# Shaping a minibinder for UDP-N-acetylglucosamine kinase

A glycine at the end of a target helix marks this site on a Bacillota UDP-N-acetylglucosamine kinase. With no side chain in the way, a binder can come right up to its backbone.

Target sequence: MKENLMIIVSGAPAAGKTTLSKDLAERFNLPVINKDEIKELLFDTIGVRDEEWGLKLGGASFDITYLFAEKLLQTGKPFIVEGNFDNRYSTKSFLDIRKRYPYKVIQLYCYCEAHILYERFIDRNNSGERHIGHIRPIESFEEYNKNINNREFKLSIENSITIDIDTTDFNTVDFEEIYKIVEKSLALY

Starting 66-residue minibinder: QDASREEIEAAFEALFEEFKGRPKAQKKIRALRKNFAKAPSVDRSRFRGIMKQFRQGLEKQVAAEQ

The predicted pose of the binder on its target:
């Protein structure tokens, strides 16, 4: 009996998820559901407002992500889902889908040393390239780190392969090992 | 509540003038202006906050280049 394959690319904002997911999508010709792209589309369609508004559109972007993940599972074809998922909420959503459509998970969990992560956040704000819906007030490192630590970005999905990827220095990431695991899973699938 | 288009343009004109002769800063200002043009609306308080911290970032960049 074949199961569907879902590749989850998880981690905090700026932890290197998009770099990895784009690389895998191109290499293996896989579609990507990117939660931040959905949120940006919502901002571009209905506007940018206060923090409460941003939280509502964030919640909507997660629910739309789960909707499309279920639609792609219906096709039986493998795909990538990228987002800053929170284990306290997102794991339940993914497991609810599994009750209707059996699937196997590879979770690629991206993480980064806290000060490097904060520097990436500041650099993004200063670049002018960040979507204005994602630009948040600059906090001290201590406040920023507290807010990041209030989240649990690594999902506890049963019967999954989870690979922790330290992106503090991208030059040290073993991409070939990641490719092997993905390729092996795609071949069995 | 929403920042008017006139407010937004006036703020960017002020930034372009303040950083006149600074090509790297000018490039970043153009990028941010383009991003504001994408959204149909932005709350005034949020607009002002983004512009204030962006300007502060440009000031630090210019100081570091000297």
């Amino acid at each position: 009996m074949k199961e569907n394959l879902m590749i989850i690319v998880s981690g905090a904002p700026a932890a290197g998820k998009t770099t990895l997911s784009k690389d895998l999508a191109e290499r293996f010709n896989l579609p990507v559901i990117n939660k931040d792209e959905i949120k940006e589309l919502l901002f571009d369609t209905i506007g940018v407002r206060d923090e409460e508004w941003g939280l509502k559109l964030g919640g909507a972007s997660f629910d739309i992500t789960y909707l499309f993940a279920e639609k792609l599972l219906q096709t039986g074809k493998p795909f990538i889902v990228e987002g800053n998922f929170d284990n306290r909420y997102s794991t339940k959503s993914f497991l609810d889908i599994r009750k209707r459509y059996p699937y196997k998970v590879i979770q690629l969990y991206c993480y980064c040393e806290a000060h490097i992560l904060y520097e990436r956040f500041i650099d993004r704000n200063n670049s002018g390239e960040r979507h204005i819906g994602h630009i948040r007030p600059i906090e001290s490192f201590e406040e920023y780190n507290k807010n990041i630590n209030n989240r649990e970005f690594k999902l506890s999905i049963e019967n999954s392969i989870t690979i922790d990827i330290d992106t503090t220095d991208f030059n040290t990431v073993d991409f070939e090992e990641i490719y092997k695991i993905v390729e092996k899973s795609l071949a069995l699938y | 509540q929403d920042a008017s288009r006139e407010e937004i343009e006036a703020a960017f004109e002020a930034l372009f003038e303040e950083f006149k002769g600074r090509p790297k800063a000018q490039k970043k200002i153009r990028a941010l202006r383009k991003n504001f043009a994408k959204a149909p609306s932005v709350d005034r308080s949020r607009f002002r906050g983004i512009m204030k911290q962006f300007r502060q970032g440009l000031e630090k960049q210019v100081a570091a280049e000297q």

Nothing here is measured in the laboratory: all structures and effects on binding are computed.

The binder meets the site, including that glycine, target Gly128, with helix 2, helix 3 and the loop between them. Each trial alters the parent, the best design so far, which carries forward unless replaced. Substitutions are always in the binder, and target residues are labelled as such.

## The faces of helices 2 and 3

Trial 1 makes Lys28 to Arg and Arg46 to Met. Lys28, in helix 2, rests on target Ser127. Arg46, in helix 3, lies against target Val48 and hydrogen-bonds to the backbone of target Ile132, Gly133 and Ile135. Would this variant lose grip?

Prediction: No, its grip stays about the same. Arg28 keeps the serine contact, while Met46 gives up the hydrogen bonds and meets target Asp50. The contacts do not explain why that loss costs so little.

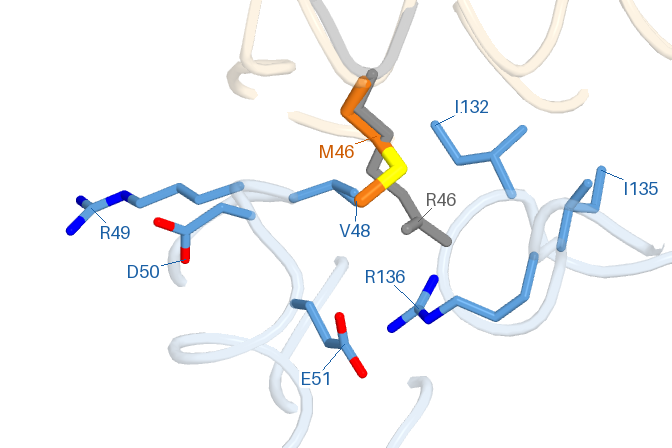
Arg46 to Met near target Val48, Asp50 and Ile132, with the old side chain gray, the new one orange and target residues blue. Here and below, any dashes link polar atoms that lie close in one sampled model; the discussion ignores those that don't recur across predictions.

Trial 2 makes Lys38 to Tyr in helix 2 and Phe54 to His in helix 3. Lys38 grazes target Asp44, and Phe54 grazes target Asn125, Asn126 and Gly128. Should we expect a boost in binding?

Prediction: No, expect a decline. Both new residues remain marginal contacts. Binder Asp2 gains a salt bridge to target Arg49, but binder Asn35 loses its bond to the target Glu129 backbone. Phe54 may help support the binder's fold.

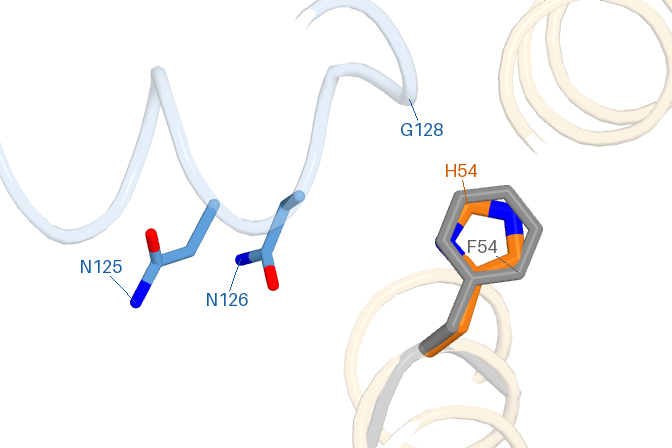
Phe54 to His beside target Asn125, Asn126 and Gly128.

Trial 3 makes Gly49 to Met and Gly57 to Ala, both in helix 3. Gly49 has no lasting contact, and Gly57 only brushes target Asn126. Is this a gain-of-affinity pair?

Prediction: Yes, modelled affinity improves, and this becomes the parent. Met49 reaches target Arg136 and Pro137, and Ala57 settles against target Asn126. Added packing and a helix stiffened by losing its glycines may both contribute.

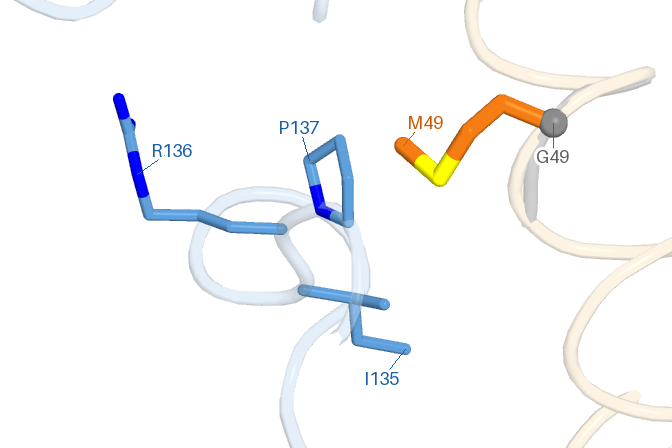
Gly49 to Met beside target Ile135, Arg136 and Pro137.

Trial 4 makes Leu32 to Ile and Phe36 to Tyr in helix 2. Leu32 shares a backbone hydrogen bond with target Gly128, and Phe36 leans on target Ile132. Could these substitutions strengthen binding?

Prediction: No, binding likely falls sharply. No reliable bound arrangement emerges, so new contacts cannot be read. Branching near the backbone or an added hydroxyl might disturb a close fit.

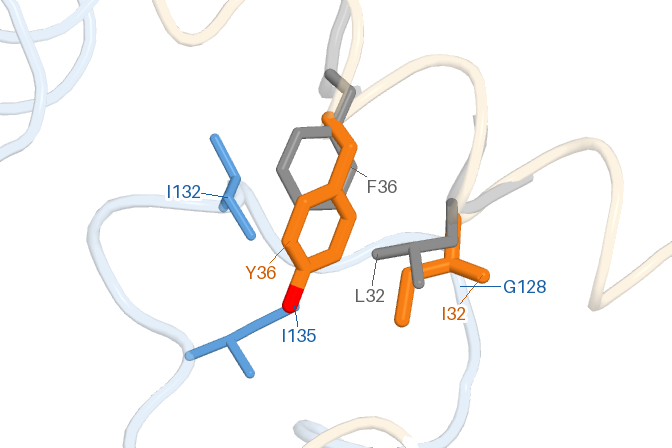
Leu32 to Ile and Phe36 to Tyr near target Gly128, Ile132 and Ile135.

Trial 5 makes Met49 to Gln and Phe54 to Asn. Met49 covers target Arg136 and Pro137, while Phe54 skims target Asn126 and Gly128. Would the grip loosen?

Prediction: Yes, considerably. Gln49 retains only the proline contact, Asn54 scarcely reaches the target, and binder Arg46 leaves target Val48. Polar amides may be poor replacements for this helix's nonpolar surface.

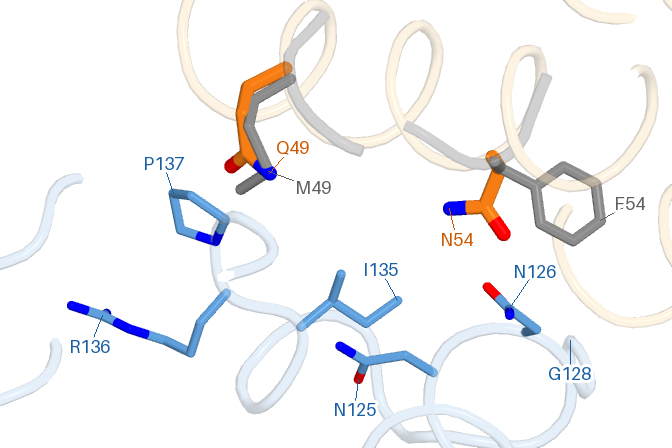
Met49 to Gln and Phe54 to Asn near target Asn125, Ile135, Arg136 and Pro137.

## The connecting loop and its flanks

Trial 6 makes Phe36 to Trp and Ser41 to Asp. Phe36 touches target Ile132, and Ser41, in the loop, bonds backbone to backbone with target Val48. Should we expect tighter binding?

Prediction: No, expect weaker binding. Trp36 keeps its contact, but Asp41 bonds to target Arg49 instead, and binder Pro40 leaves target Thr45, Ile46 and Gly47. The loop appears to slip along the target, and fresh contacts from binder Asn35 and Asp43 do not compensate.

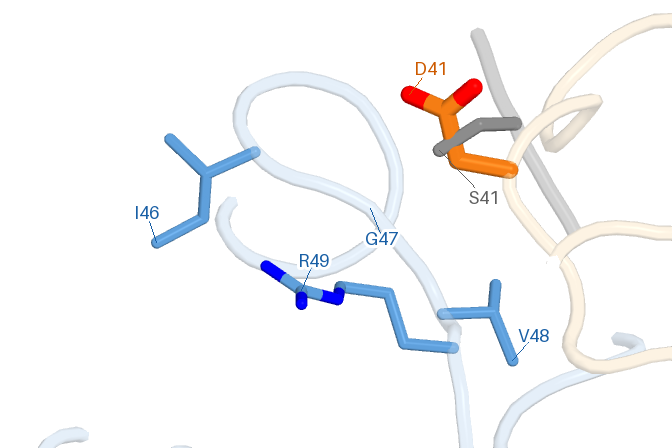
Ser41 to Asp beside target Gly47, Val48 and Arg49.

Trial 7 makes Arg46 to Phe and Ile50 to Arg in helix 3. Arg46 bonds to the backbone around target Gly133, and Ile50 sits against target Ile135. Does this pair gain affinity?

Prediction: No, computed affinity drops steeply. Phe46 touches target Val48 and Ile132 without hydrogen bonding. Arg50 keeps target Ile135 and bonds to the target Asn125 backbone, but binder Gln53 loses its bond to target Ile138. Since Met46 is tolerated, the new residues' bulk or charge may matter more than Arg46's lost bonds.

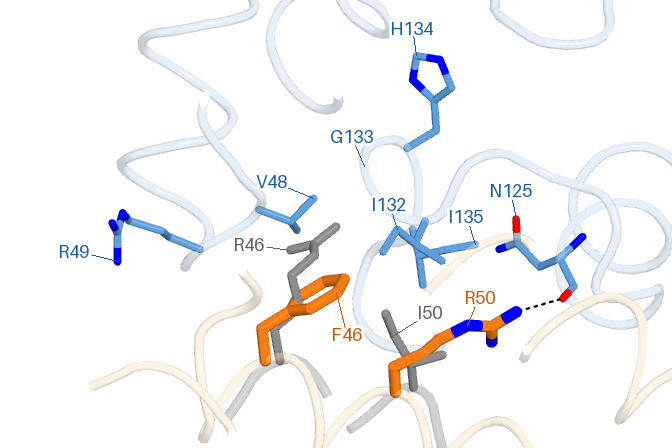
Arg46 to Phe and Ile50 to Arg near target Val48, Asn125, Ile132 and Ile135.

Trial 8 makes Leu32 to Met and Pro40 to Ala. Leu32 bonds to the target Gly128 backbone, and Pro40, in the loop, lies along target Asp44 through Gly47. Could binding improve?

Prediction: No, it likely stays level. Met32 keeps the bond and adds packing against target Gly128 and Ile135. Ala40 trades proline's packing for a backbone bond to target Asp44, plausibly because it has the amide hydrogen that proline lacks.

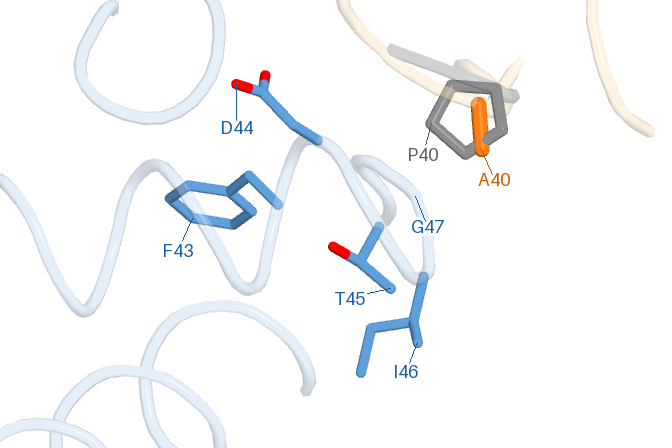
Pro40 to Ala beside target Asp44, Thr45, Ile46 and Gly47.

Trial 9 makes Lys28 to Pro and Val42 to Pro. Lys28 touches target Ser127, and Val42, in the loop, touches target Val48. Would this variant lose grip?

Prediction: Yes, its grip loosens. Pro28 makes only glancing contact. Pro42 meets target Val48 and Ile132, but binder Ser41 loses its backbone bond and binder Pro40 loses some packing. Proline's rigid ring may distort the helix, the loop or both.

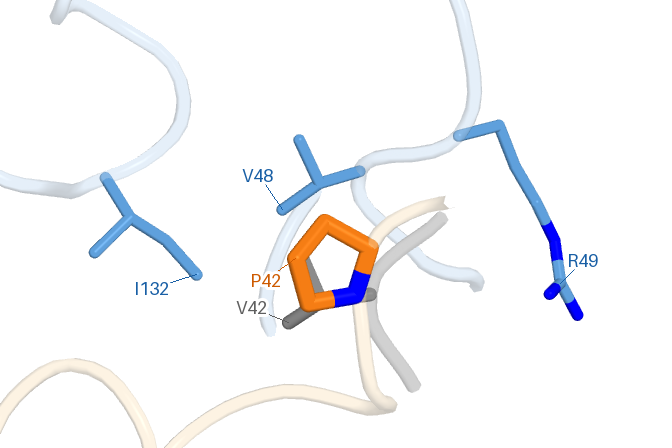
Val42 to Pro beside target Val48, Arg49 and Ile132.

Trial 10 makes Pro40 to Ser and Asp43 to Leu. Pro40 lines target Asp44 through Gly47, while Asp43 bonds to the target Val48 backbone and touches target Arg49. Should we expect a boost?

Prediction: No, expect a large decline, with no trustworthy placement of the binder. Since position 40 accepts alanine, suspicion falls on Leu43, which may suit the turn into helix 3 poorly, though neither substitution is tested alone.

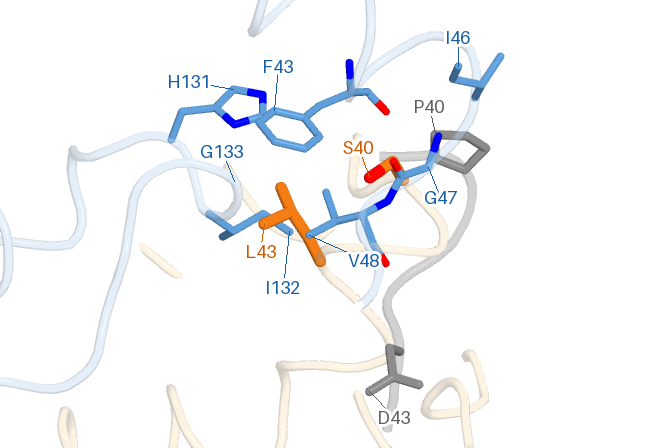
Pro40 to Ser and Asp43 to Leu, laid onto the parent's pose near target Ile46, Gly47, Val48 and Ile132.

## Around target Ile132 and Asp44

Trial 11 makes Leu32 to Ile and Phe36 to Leu. The parent's residues contact target Gly128 and Ile132, respectively. Is this a gain-of-affinity pair?

Prediction: No, it greatly reduces modelled affinity. Both contacts persist, but binder Asn35 loses its bond to the target Arg130 backbone. This echoes trial 4, yet Ile32 and the loss of Phe36 remain inseparable as causes.

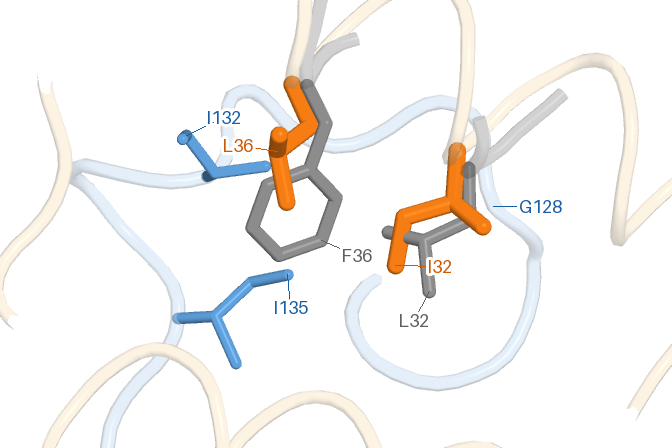
Leu32 to Ile and Phe36 to Leu near target Gly128, Ile132 and Ile135.

Trial 12 makes Pro40 to Ile and Asp43 to Pro. Pro40 runs beside target Asp44 through Gly47, and Asp43 meets target Val48 and Arg49. Could these substitutions strengthen binding?

Prediction: No, it likely holds steady. Ile40 bonds to the target Asp44 backbone and touches target Ile46. Pro43 loses the backbone bond but rests on target Val48 and Arg49, while binder Ala39 reaches target Ile132. Position 43 evidently needs no charge, so loop shape may matter more.

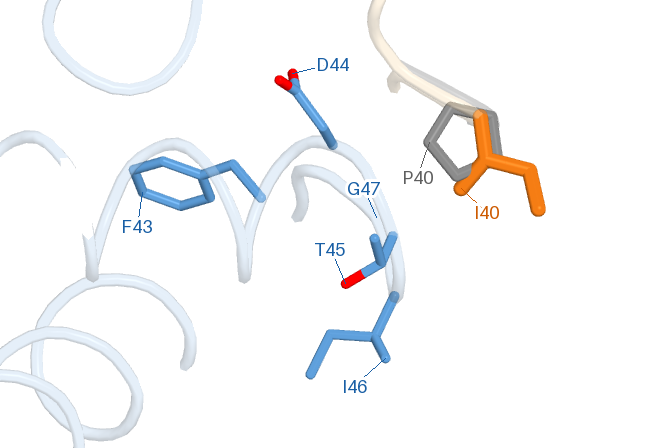
Pro40 to Ile beside target Asp44, Thr45 and Ile46.

Trial 13 makes Asn35 to Asp and Met49 to Ala. Asn35, in helix 2, hydrogen-bonds to the backbone of target Gly128, Glu129 and Arg130. Met49 covers target Arg136 and Pro137. Would the grip loosen?

Prediction: Yes, by a wide margin. Asp35 merely skims the loop, probably because a carboxylate cannot donate hydrogen bonds to backbone carbonyls as an amide can. Ala49 falls short of the target, so both losses may count.

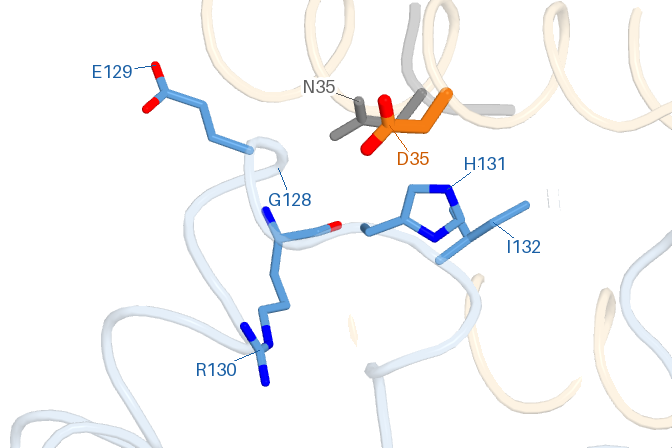
Asn35 to Asp beside target Gly128, Glu129 and Arg130.

Trial 14 makes Pro40 to Phe and Ala57 to His. Pro40 borders target Asp44 through Gly47, and Ala57 touches target Asn126. Should we expect tighter binding?

Prediction: No, expect little change. Phe40 bonds to the target Asp44 backbone, but its ring finds no packing. His57 keeps the asparagine contact, and binder Ala31 reaches target Glu129. Both positions seem to have spare room.

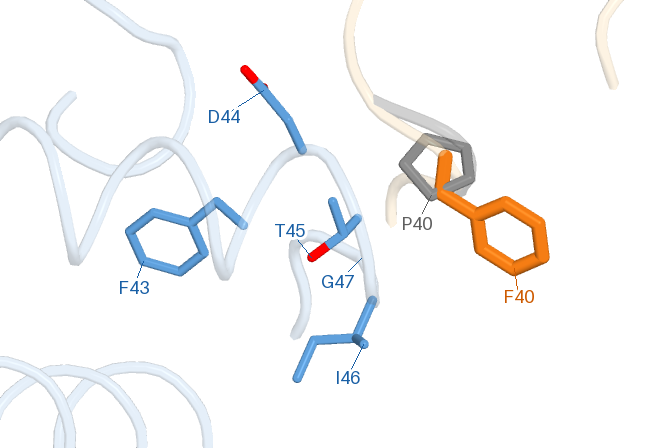
Pro40 to Phe beside target Asp44, Thr45, Ile46 and Gly47.

Trial 15 makes Arg46 to Glu and Gln53 to Ile. Arg46 bonds to the backbone around target Gly133. Gln53, further along helix 3, bonds to the backbone of target Arg136 and Ile138 and touches target Pro137 and Ile138. Does affinity rise?

Prediction: No, computed affinity falls. Glu46 forms a salt bridge with target Arg136 and meets target Arg49 and Asp50, while Ile53 keeps only the proline contact. The salt bridge apparently cannot repay the lost backbone bonds.

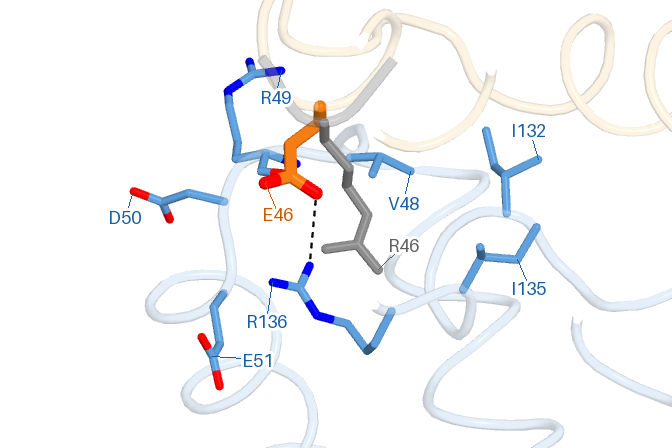
Arg46 to Glu near target Arg49, Asp50 and Arg136.

Trial 16 makes Ala39 to Val and Pro40 to Lys in the loop. Ala39 lightly brushes target Phe43, Asp44, Val48 and Ile132, and Pro40 follows target Asp44 through Gly47. Could binding improve?

Prediction: Yes, it likely does, and this becomes the parent. Val39 nestles against target Asp44, Val48 and Ile132. Lys40 bonds to the target Asp44 backbone and touches target Thr45. Binder Lys38 also meets target Asp44, though binder Arg46 loses its bond to target Ile132. The backbone bond at position 40 also appears in neutral variants, so valine's fit or lysine's charge may make the difference.

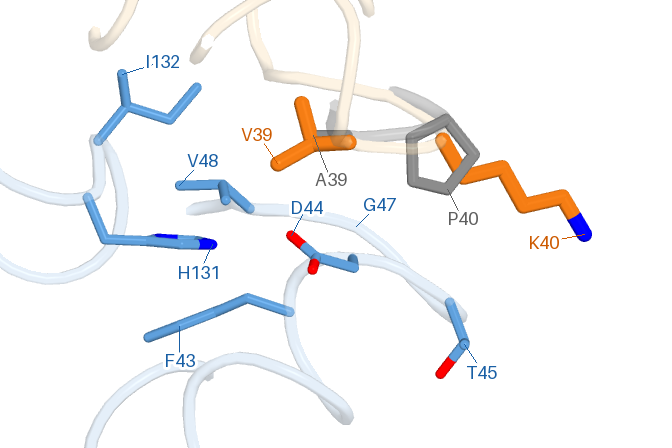
Ala39 to Val and Pro40 to Lys near target Asp44, Thr45, Val48 and Ile132.

## What this target wants

The best design combines Gly49 to Met, Gly57 to Ala, Ala39 to Val and Pro40 to Lys, and is predicted to bind far better than the start, with a confidently modelled interface.

Final sequence: QDASREEIEAAFEALFEEFKGRPKAQKKIRALRKNFAKVKSVDRSRFRMIMKQFRQALEKQVAAEQ

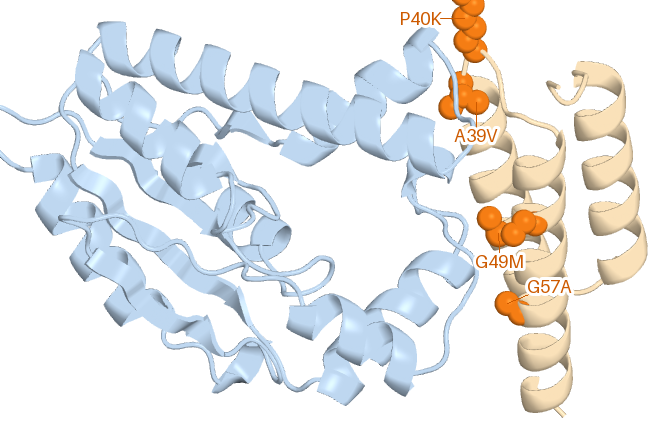
The final complex, with the target pale blue, the binder pale orange and side chains that differ from the start as orange spheres.

The predictions favor a binder that hydrogen-bonds to the target's exposed backbone, through the amides of Asn35 and Gln53 and the main chain of Leu32 and the loop around Ser41. Around these they favor nonpolar packing: binder Phe36 and Val39 at target Ile132, binder Ile50 at target Ile135, and a long Met49 over target Pro137. Binder position 46 accepts flexible Arg or Met, position 32 accepts Leu or Met, and positions 40 and 57 tolerate varied sizes.

Because substitutions come in pairs, the cautions are tentative. The predictions disfavor acids at binder positions 35, 41 and 46, Ile32, Leu43, Phe46 with Arg50, prolines at 28 and 42, and replacing Phe36, Met49 or Phe54.